# A nanobody against an Enterococcus DUF465 protein

The starting design was a 126-residue nanobody that lay against a mostly helical surface of a DUF465 domain-containing protein from Enterococcus.

Target sequence: MTTEFEVKMKQLHDKYGNLTLEERKAMRECLRKRYPLTFRRTESLKHDIVRLEAKRTQLELDGKHETDLSEVEKKVLEKKEAFLKLLVEVKKKEERR

Starting nanobody: QVQLVESGGGSVQAGGSLRLSCAASGNIDDFYAVGWFRQAPGKEREGVAALNLVEIRLYYADSVKGRFTVSLDNAKNTVYLQMNSLKPEDTALYYCAATREKSDRSPLDEDGYKYWGQGTQVTVSA

Here is the predicted structure of the unmutated complex.
């Protein structure tokens, strides 16, 4: 059974999971050099997502916290979507240059 | 030339905690995944936990779920393994491993990983 969470997670992975090593390096370098505030936000979002994924795993194991699990999954999706939005914003700015 | 350096191993009593560090010489965001593996004397090496850096997703072996937690510090180019509620059965040489390439293998399958550290010893006494 595929949940809404798993569907949206797959969509994010499909969009960025196929980037080559060179493409990942180029995007990160662009963020670091030209968009330092956005770079800080994307790094913070990665940290938050890893922390929330650890919490999600614990809640799945416990099985007693279905409302809490749903709240954590929502936060994971929101932070991944925010991360994606920032990358799209930078890409649009780079295309106008 | 990817270099991975583990640290944080040591001896601890059962029920105790340790935090292992895996520092990368390059940019850790260049990896597709980073994994933790362990090998006890006379046993095969087994996957413990992994972070897929592209999906930003965590994976754990059933034997450590709820006790071990992976975390990331991008600024320090470091992935951590927080090990709580340690048992004598957790005694092993712990390795950090990484790959730059997407793999169809399980994130806990050592065959999906190209770069390996030298290992750090964890000893849990009863």
């Amino acid at each position: 059974m595929t949940t809404e969470f798993e569907v949206k997670m797959k969509q994010l992975h499909d969009k960025y999971g196929n980037l080559t090593l060179e493409e990942r390096k180029a995007m990160r370098e662009c963020l670091r050099k030209r968009y330092p505030l956005t770079f800080r936000r994307t790094e913070s979002l990665k940290h938050d997502i890893v922390r929330l994924e650890a919490k999600r795993t614990q809640l799945e194991l416990d099985g007693k916290h279905e409302t809490d699990l749903s709240e954590v999954e929502k936060k994971v999706l929101e932070k991944k979507e925010a991360f994606l939005k920032l990358l799209v914003e930078v890409k649009k700015k780079e295309e106008r240059r | 030339q990817v270099q991975l350096v583990e640290s944080g191993g040591g001896s601890v009593q059962a029920g105790g905690s340790l935090r292992l560090s895996c520092a990368a010489s390059g940019n850790i965001d260049d990896f597709y995944a980073v994994g933790w593996f362990r090998q006890a004397p006379g046993k095969e090496r087994e996957g413990v936990a992994a972070l897929n850096l592209v999906e930003i997703r965590l994976y754990y072996a059933d034997s450590v779920k709820g006790r071990f937690t992976v975390s990331l510090d991008n600024a320090k180019n470091t992935v951590y393994l927080q090990m709580n509620s340690l048992k004598p059965e957790d005694t092993a040489l712990y390795y950090c491993a990484a790959t730059r390439e997407k793999s169809d293998r399980s994130p806990l399958d050592e065959d999906g990983y190209k770069y390996w550290g030298q290992g750090t010893q964890v000893t849990v006494s009863a």

Its CDR1 loop faced a basic patch formed by the target's Arg24, Lys25 and Arg28. CDR2 rested along the helix bearing target Lys46, Ile49 and Val50, while CDR3 reached target Asn18.

Nothing here was measured: all structures and effects on binding came from computation. Each variant was made from the best design so far, called the parent sequence. Numbering runs sequentially along each chain, with no antibody scheme.

## CDR1 and its neighbouring loops

The first variant, p.Phe31Tyr + p.Arg100Tyr, changed two peripheral residues. Binder Phe31 grazed target Arg24, and binder Arg100 grazed Leu21 and Arg24. In silico, affinity was on par with the parent sequence, which was kept. Tyr31 made no lasting contact and Tyr100 only brushed target Leu21 and Lys25. Binder Asp30 gained a salt bridge to target Arg28, without evident benefit.

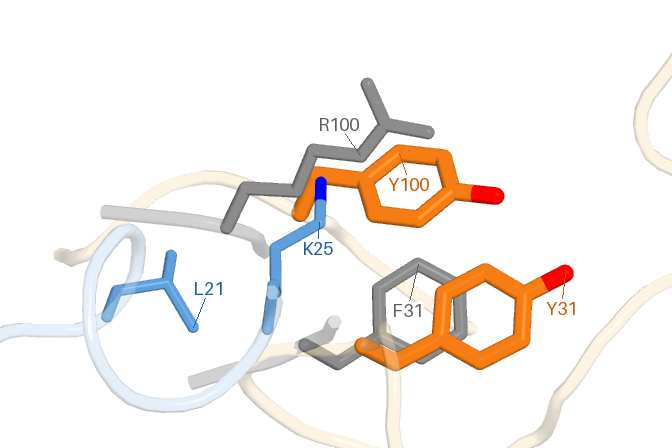
The p.Phe31Tyr + p.Arg100Tyr sites near target Leu21 and Lys25, with old side chains in gray, new ones in orange and target residues in blue. Each close-up shows one of several predicted models, with close polar atoms joined by dashes; the text follows the consensus of the predictions, so the two can differ.

In p.Asn27His + p.Ile56Lys, the outgoing Asn27 had hydrogen-bonded to target Arg28, and Ile56 had leaned on target Lys46 and Ile49. The predicted verdict on binding was much worse. No reliable pose emerged. A lysine beside target Lys46 could bring repulsion, though the histidine may also have contributed.

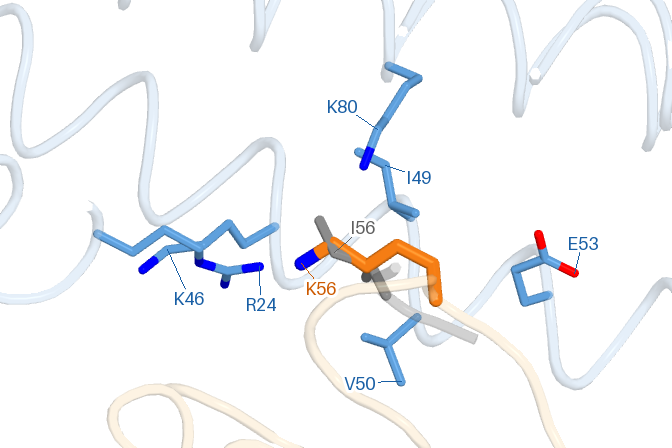
The p.Ile56Lys replacement with target Lys46, Ile49, Val50 and Lys80.

## CDR2 along the helix, CDR1 beside the arginines

Next, p.Ile56Pro + p.Leu58Tyr replaced Ile56 along with Leu58, which sat against target Val50, Glu53 and Ala54. With these in place, modelled binding fell steeply. The nanobody could not be placed with confidence. Proline restricts the backbone and tyrosine needs more room than leucine, so either might have disturbed the fit.

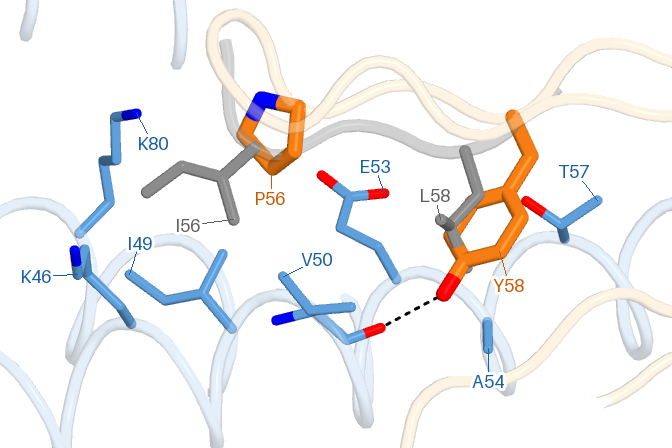
The p.Ile56Pro + p.Leu58Tyr sites beside target Ile49, Val50, Glu53 and Ala54.

The p.Asn27Glu + p.Gly112Ala variant changed the binder's hydrogen-bond partner for target Arg28 and a CDR3 glycine with no stable contact. There was reason to expect neither stronger nor weaker binding, and the parent sequence stayed. Glu27 formed salt bridges with target Arg28 and Arg32, while Ala112 remained out of contact. The charges matched, yet the pair brought no net gain.

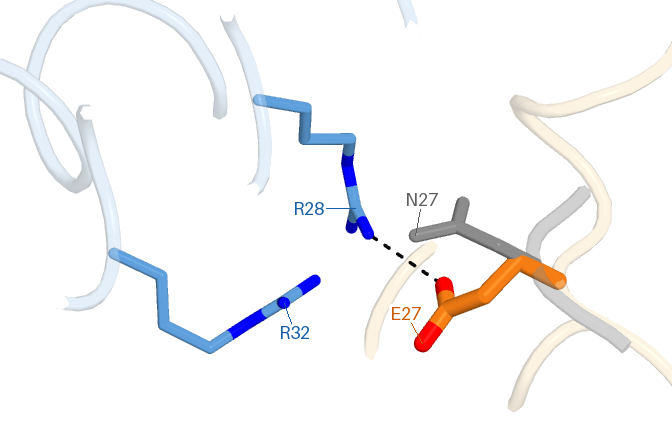
The p.Asn27Glu replacement with target Arg28 and Arg32.

For p.Glu55Tyr + p.Arg100Lys, the contacts at stake were Glu55's packing on target His13 and backbone hydrogen bond with Lys80, plus Arg100's light touch on Leu21 and Arg24. What this variant did to predicted binding was reduce it sharply. Its pose was uncertain. Losing an acid near target Lys80 was one plausible cause, although the two replacements could not be separated.

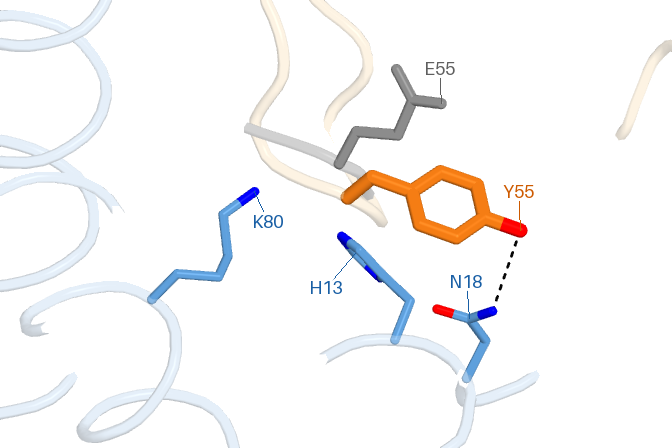
The p.Glu55Tyr replacement with target His13, Asn18 and Lys80.

The p.Asn27Val + p.Arg57Tyr variant replaced the asparagine bonded to target Arg28 and an arginine that formed a salt bridge with target Glu6. In silico, affinity declined greatly relative to the parent sequence. No dependable complex was found. Valine has no hydrogen-bonding side chain and tyrosine no positive charge, so both polar links may have suffered.

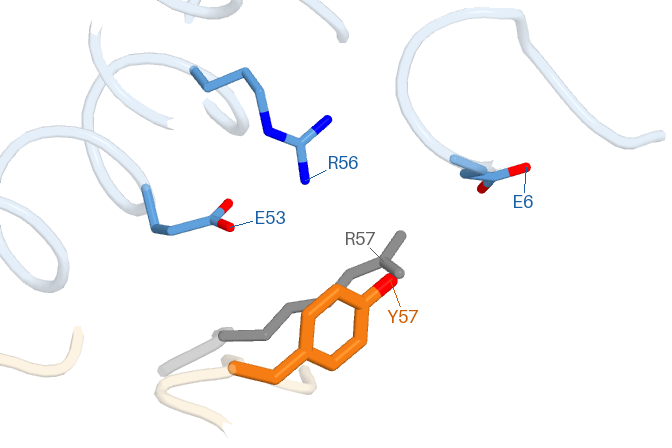
The p.Arg57Tyr replacement with target Glu6, Glu53 and Arg56.

In p.Arg57Val + p.Leu58Ile, the Glu6 salt bridge was again involved, together with Leu58's seat on target Val50, Glu53 and Ala54. The computed verdict on binding was worse. The placement was again unreliable. Besides removing a charge, the pair put branching close to the backbone at adjacent positions, which may have fitted the helix poorly.

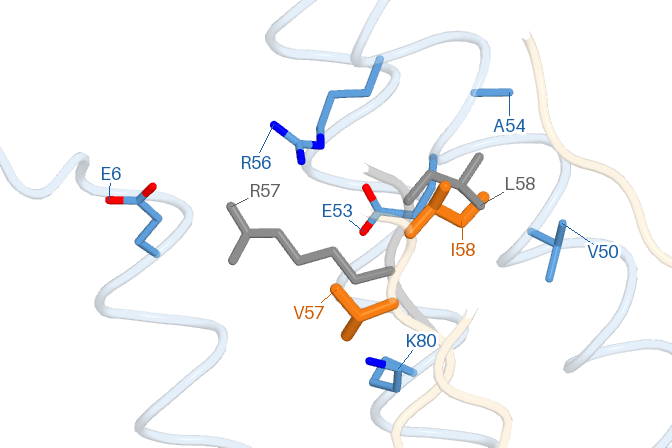
The p.Arg57Val + p.Leu58Ile sites with target Glu6, Val50, Glu53 and Ala54.

The p.Asn27Glu + p.Ala33Thr variant revisited the asparagine facing target Arg28, alongside a CDR1 alanine with no steady contact. With these in place, predicted binding rose substantially, and this became the parent sequence. Glu27 paired with target Arg32. The salt bridge to target Arg28 passed from binder Asp29 to Asp30, and Asp29 gained a backbone hydrogen bond to that arginine. Binder Leu51 and Leu72 came away from target Val50.

Thr33 made no steady contact itself. Since Glu27 had brought no gain alongside Ala112, the threonine may have helped shape the loop, or Ala112 may have masked a benefit. Neither replacement was tested alone.

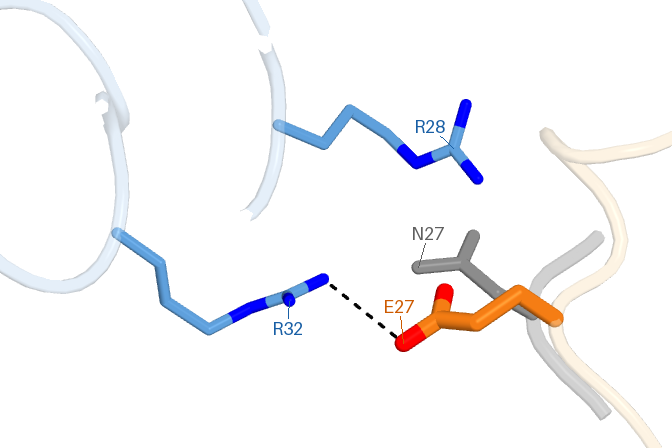
The p.Asn27Glu replacement shown against target Arg28 and Arg32.

## CDR2 and CDR3

Built on this new parent, p.Ile56Val + p.Lys102His changed an isoleucine that now nestled against target Lys46, Ile49 and Phe83, with a backbone hydrogen bond to Lys80. Binder Lys102 only skimmed target Asn18. There was reason to expect much weaker binding. No trustworthy pose was obtained. Valine is one carbon smaller and may have underfilled the site, though His102 could share responsibility.

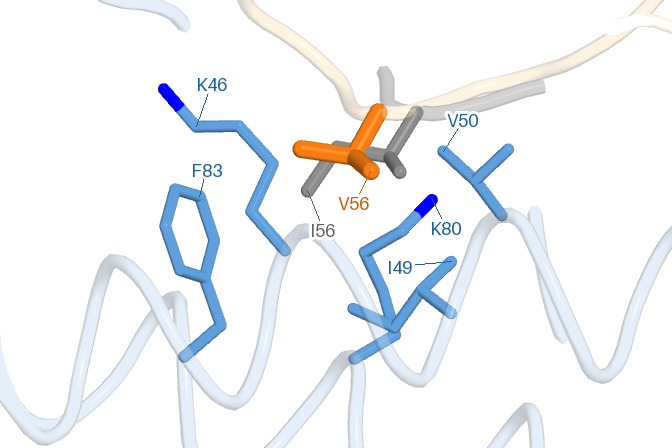
The p.Ile56Val replacement among target Lys46, Ile49, Val50, Lys80 and Phe83.

The p.Glu27Asp + p.Arg57Phe variant altered the glutamate paired with target Arg32 and an arginine that by then just brushed target Lys80. Its effect on modelled binding was a large reduction. The complex was too uncertain to read. Aspartate keeps the charge but has less reach, and phenylalanine puts a nonpolar ring near charged groups; either could have mattered.

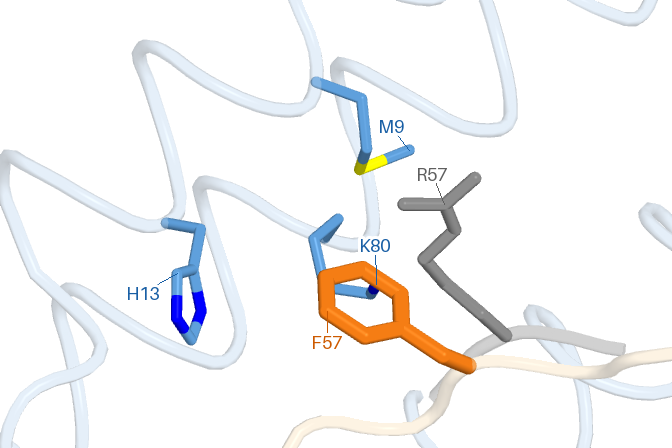
The p.Arg57Phe replacement with target Met9, His13 and Lys80.

A single replacement, p.Thr99Val, changed a CDR3 residue with no stable target contact. In silico, affinity improved, and the variant became the parent sequence. Val99 also stayed clear of the target, so contacts did not explain the gain. Exchanging a hydroxyl for a methyl group might have improved packing within the nanobody.

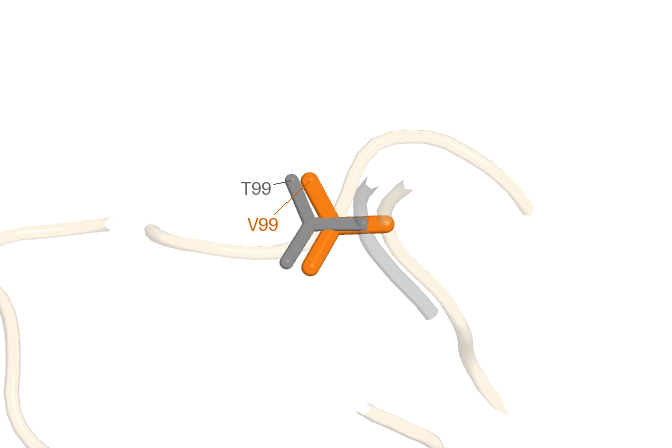
The p.Thr99Val replacement, with no target residue near enough to be drawn.

## The basic patch and the surface around His13

In p.Asp30Glu + p.Ile56Phe, both side chains grew. Binder Asp30 had rested on target Leu21 and Lys25, with a backbone hydrogen bond to Arg24 and a salt bridge to Arg28; Ile56 still lay against Lys46, Ile49 and Phe83. The predicted verdict on binding was far worse. Phe56 kept that packing and added target Val50 and Lys80, but no longer showed the backbone hydrogen bond to Lys80. Glu30 merely grazed the target, and binder Tyr32 lost its hold on target Gly17. Either larger residue may have pushed CDR1 out of position.

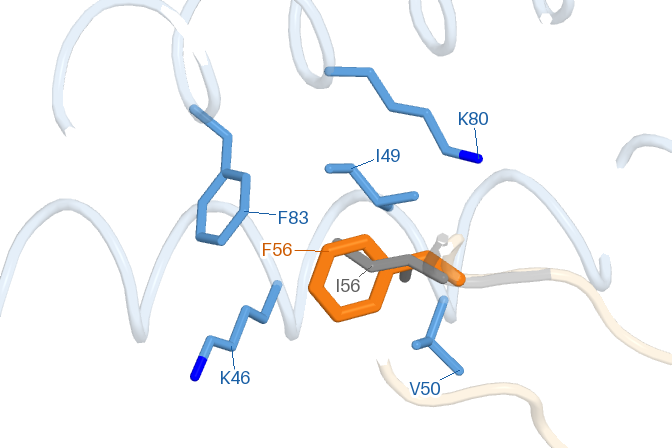
The p.Ile56Phe replacement among target Lys46, Ile49, Val50, Lys80 and Phe83.

For p.Glu55Asp + p.Lys102Pro, the parent's Glu55 lay on target His13 and had backbone hydrogen bonds with His13 and Lys80, while Lys102 hydrogen-bonded to target Asn18. With these replacements, computed binding fell heavily. No convincing pose remained. A shorter acid might not span the same gap, and proline could not reproduce lysine's hydrogen bonding.

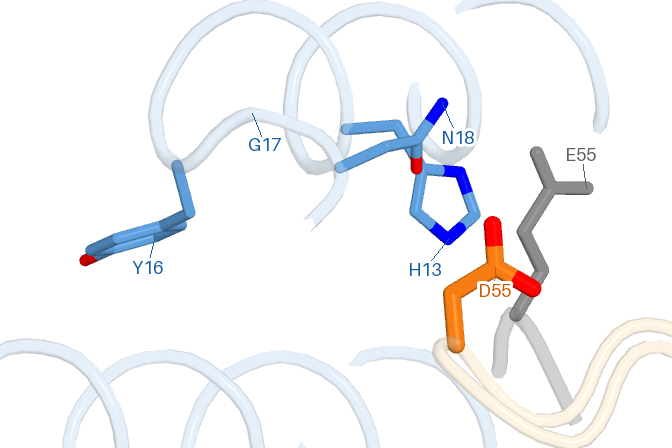
The p.Glu55Asp replacement with target His13, Tyr16, Gly17 and Asn18.

The p.Ile56Gly + p.Arg57Lys variant changed the isoleucine seated on target Lys46, Ile49 and Phe83, and the arginine now resting on target His13. There was reason to expect far weaker binding. The docking was uncertain. Glycine would leave the hydrophobic site empty and loosen the loop, a plausible cost, although Lys57 was not tested separately.

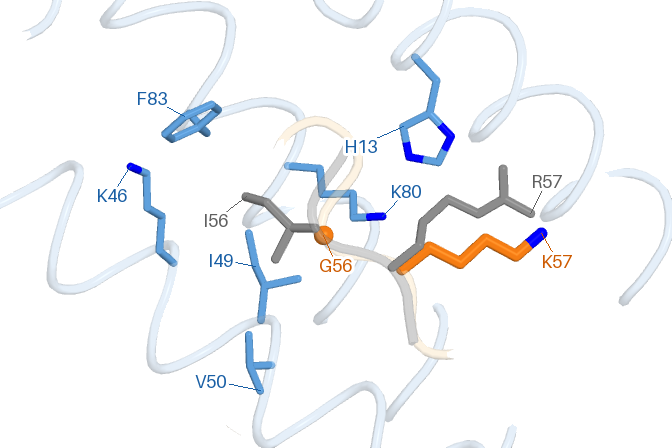
The p.Ile56Gly + p.Arg57Lys variant laid onto the earlier design's pose, with target His13, Lys46, Ile49 and Phe83.

On its own, p.Asp30Thr replaced the aspartate touching target Leu21, Arg24, Lys25 and Arg28. What it did to predicted binding was lower it greatly. Thr30 retained only the backbone hydrogen bond to Arg24. Binder Asp29 took over the Arg28 salt bridge but lost its backbone bond there, and contacts with target Gly17 and His13 thinned. Together with the Glu30 variant, this suggested that both the charge and the short reach of aspartate helped position CDR1.

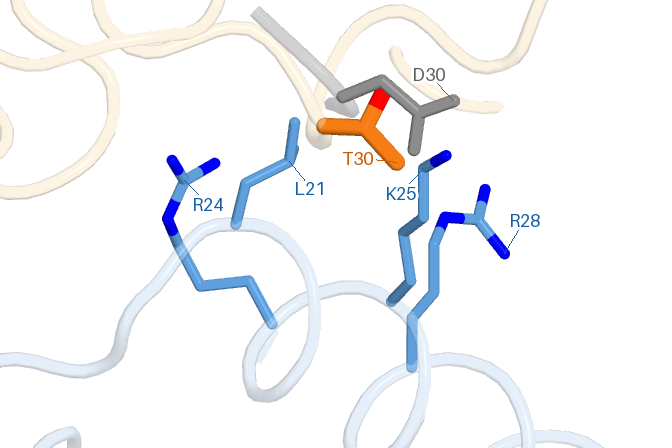
The p.Asp30Thr replacement with target Leu21, Arg24, Lys25 and Arg28.

In p.Tyr32Leu + p.Lys102Asn, the outgoing Tyr32 had packed against target Gly17 and hydrogen-bonded to its backbone, and Lys102 had bonded to target Asn18. In silico, affinity dropped far below that of the parent sequence. No pose could be trusted. Leucine lacks tyrosine's hydroxyl and asparagine is shorter than lysine, so the grip on this target loop may have failed.

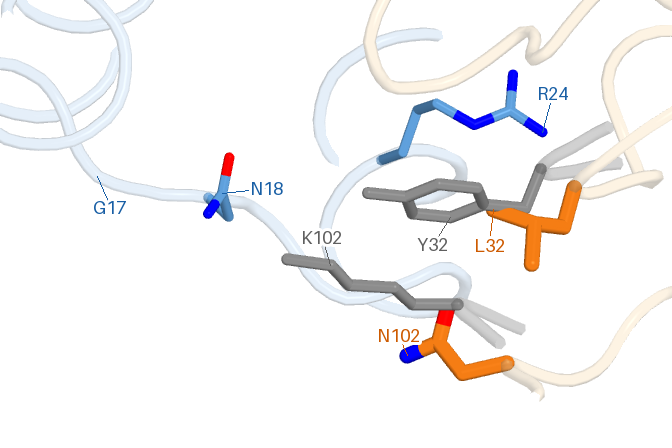
The p.Tyr32Leu + p.Lys102Asn sites with target Gly17, Asn18 and Arg24.

## The whole interface

The best design carried p.Asn27Glu + p.Ala33Thr + p.Thr99Val. It had a confidently modelled interface and was predicted to bind far better than the start.

Final nanobody: QVQLVESGGGSVQAGGSLRLSCAASGEIDDFYTVGWFRQAPGKEREGVAALNLVEIRLYYADSVKGRFTVSLDNAKNTVYLQMNSLKPEDTALYYCAAVREKSDRSPLDEDGYKYWGQGTQVTVSA

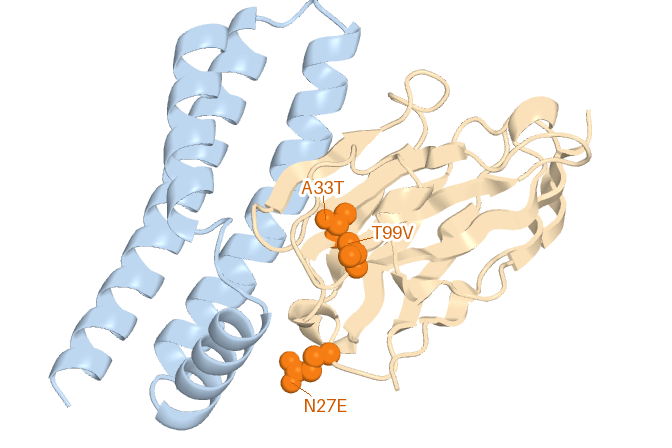
The whole final complex, with the target in pale blue, the binder in pale orange and side chains that differ from the start as orange spheres.

The predictions favored an acidic CDR1 against the target's basic patch: Glu27 reaching Arg28 and Arg32, Asp29 pairing with Lys46, and a short acid at binder position 30 for Arg28. In CDR2, they favored medium-sized aliphatic side chains, with Ile56 on target Ile49 and Phe83, and Leu58 on Val50 and Ala54. Binder Glu55 and Arg57 supplied long side chains against target His13, while Tyr32 and Lys102 offered hydrogen bonds to the Gly17–Asn18 loop. The favored design also held Thr33 and Val99, neither in steady contact with the target.

The clearest thing to avoid was threonine in place of Asp30. Every variant that altered binder positions 32, 55 to 58 or 102 was also predicted to bind less well, even with conservative replacements, although those changes always came in pairs and individual blame remained uncertain.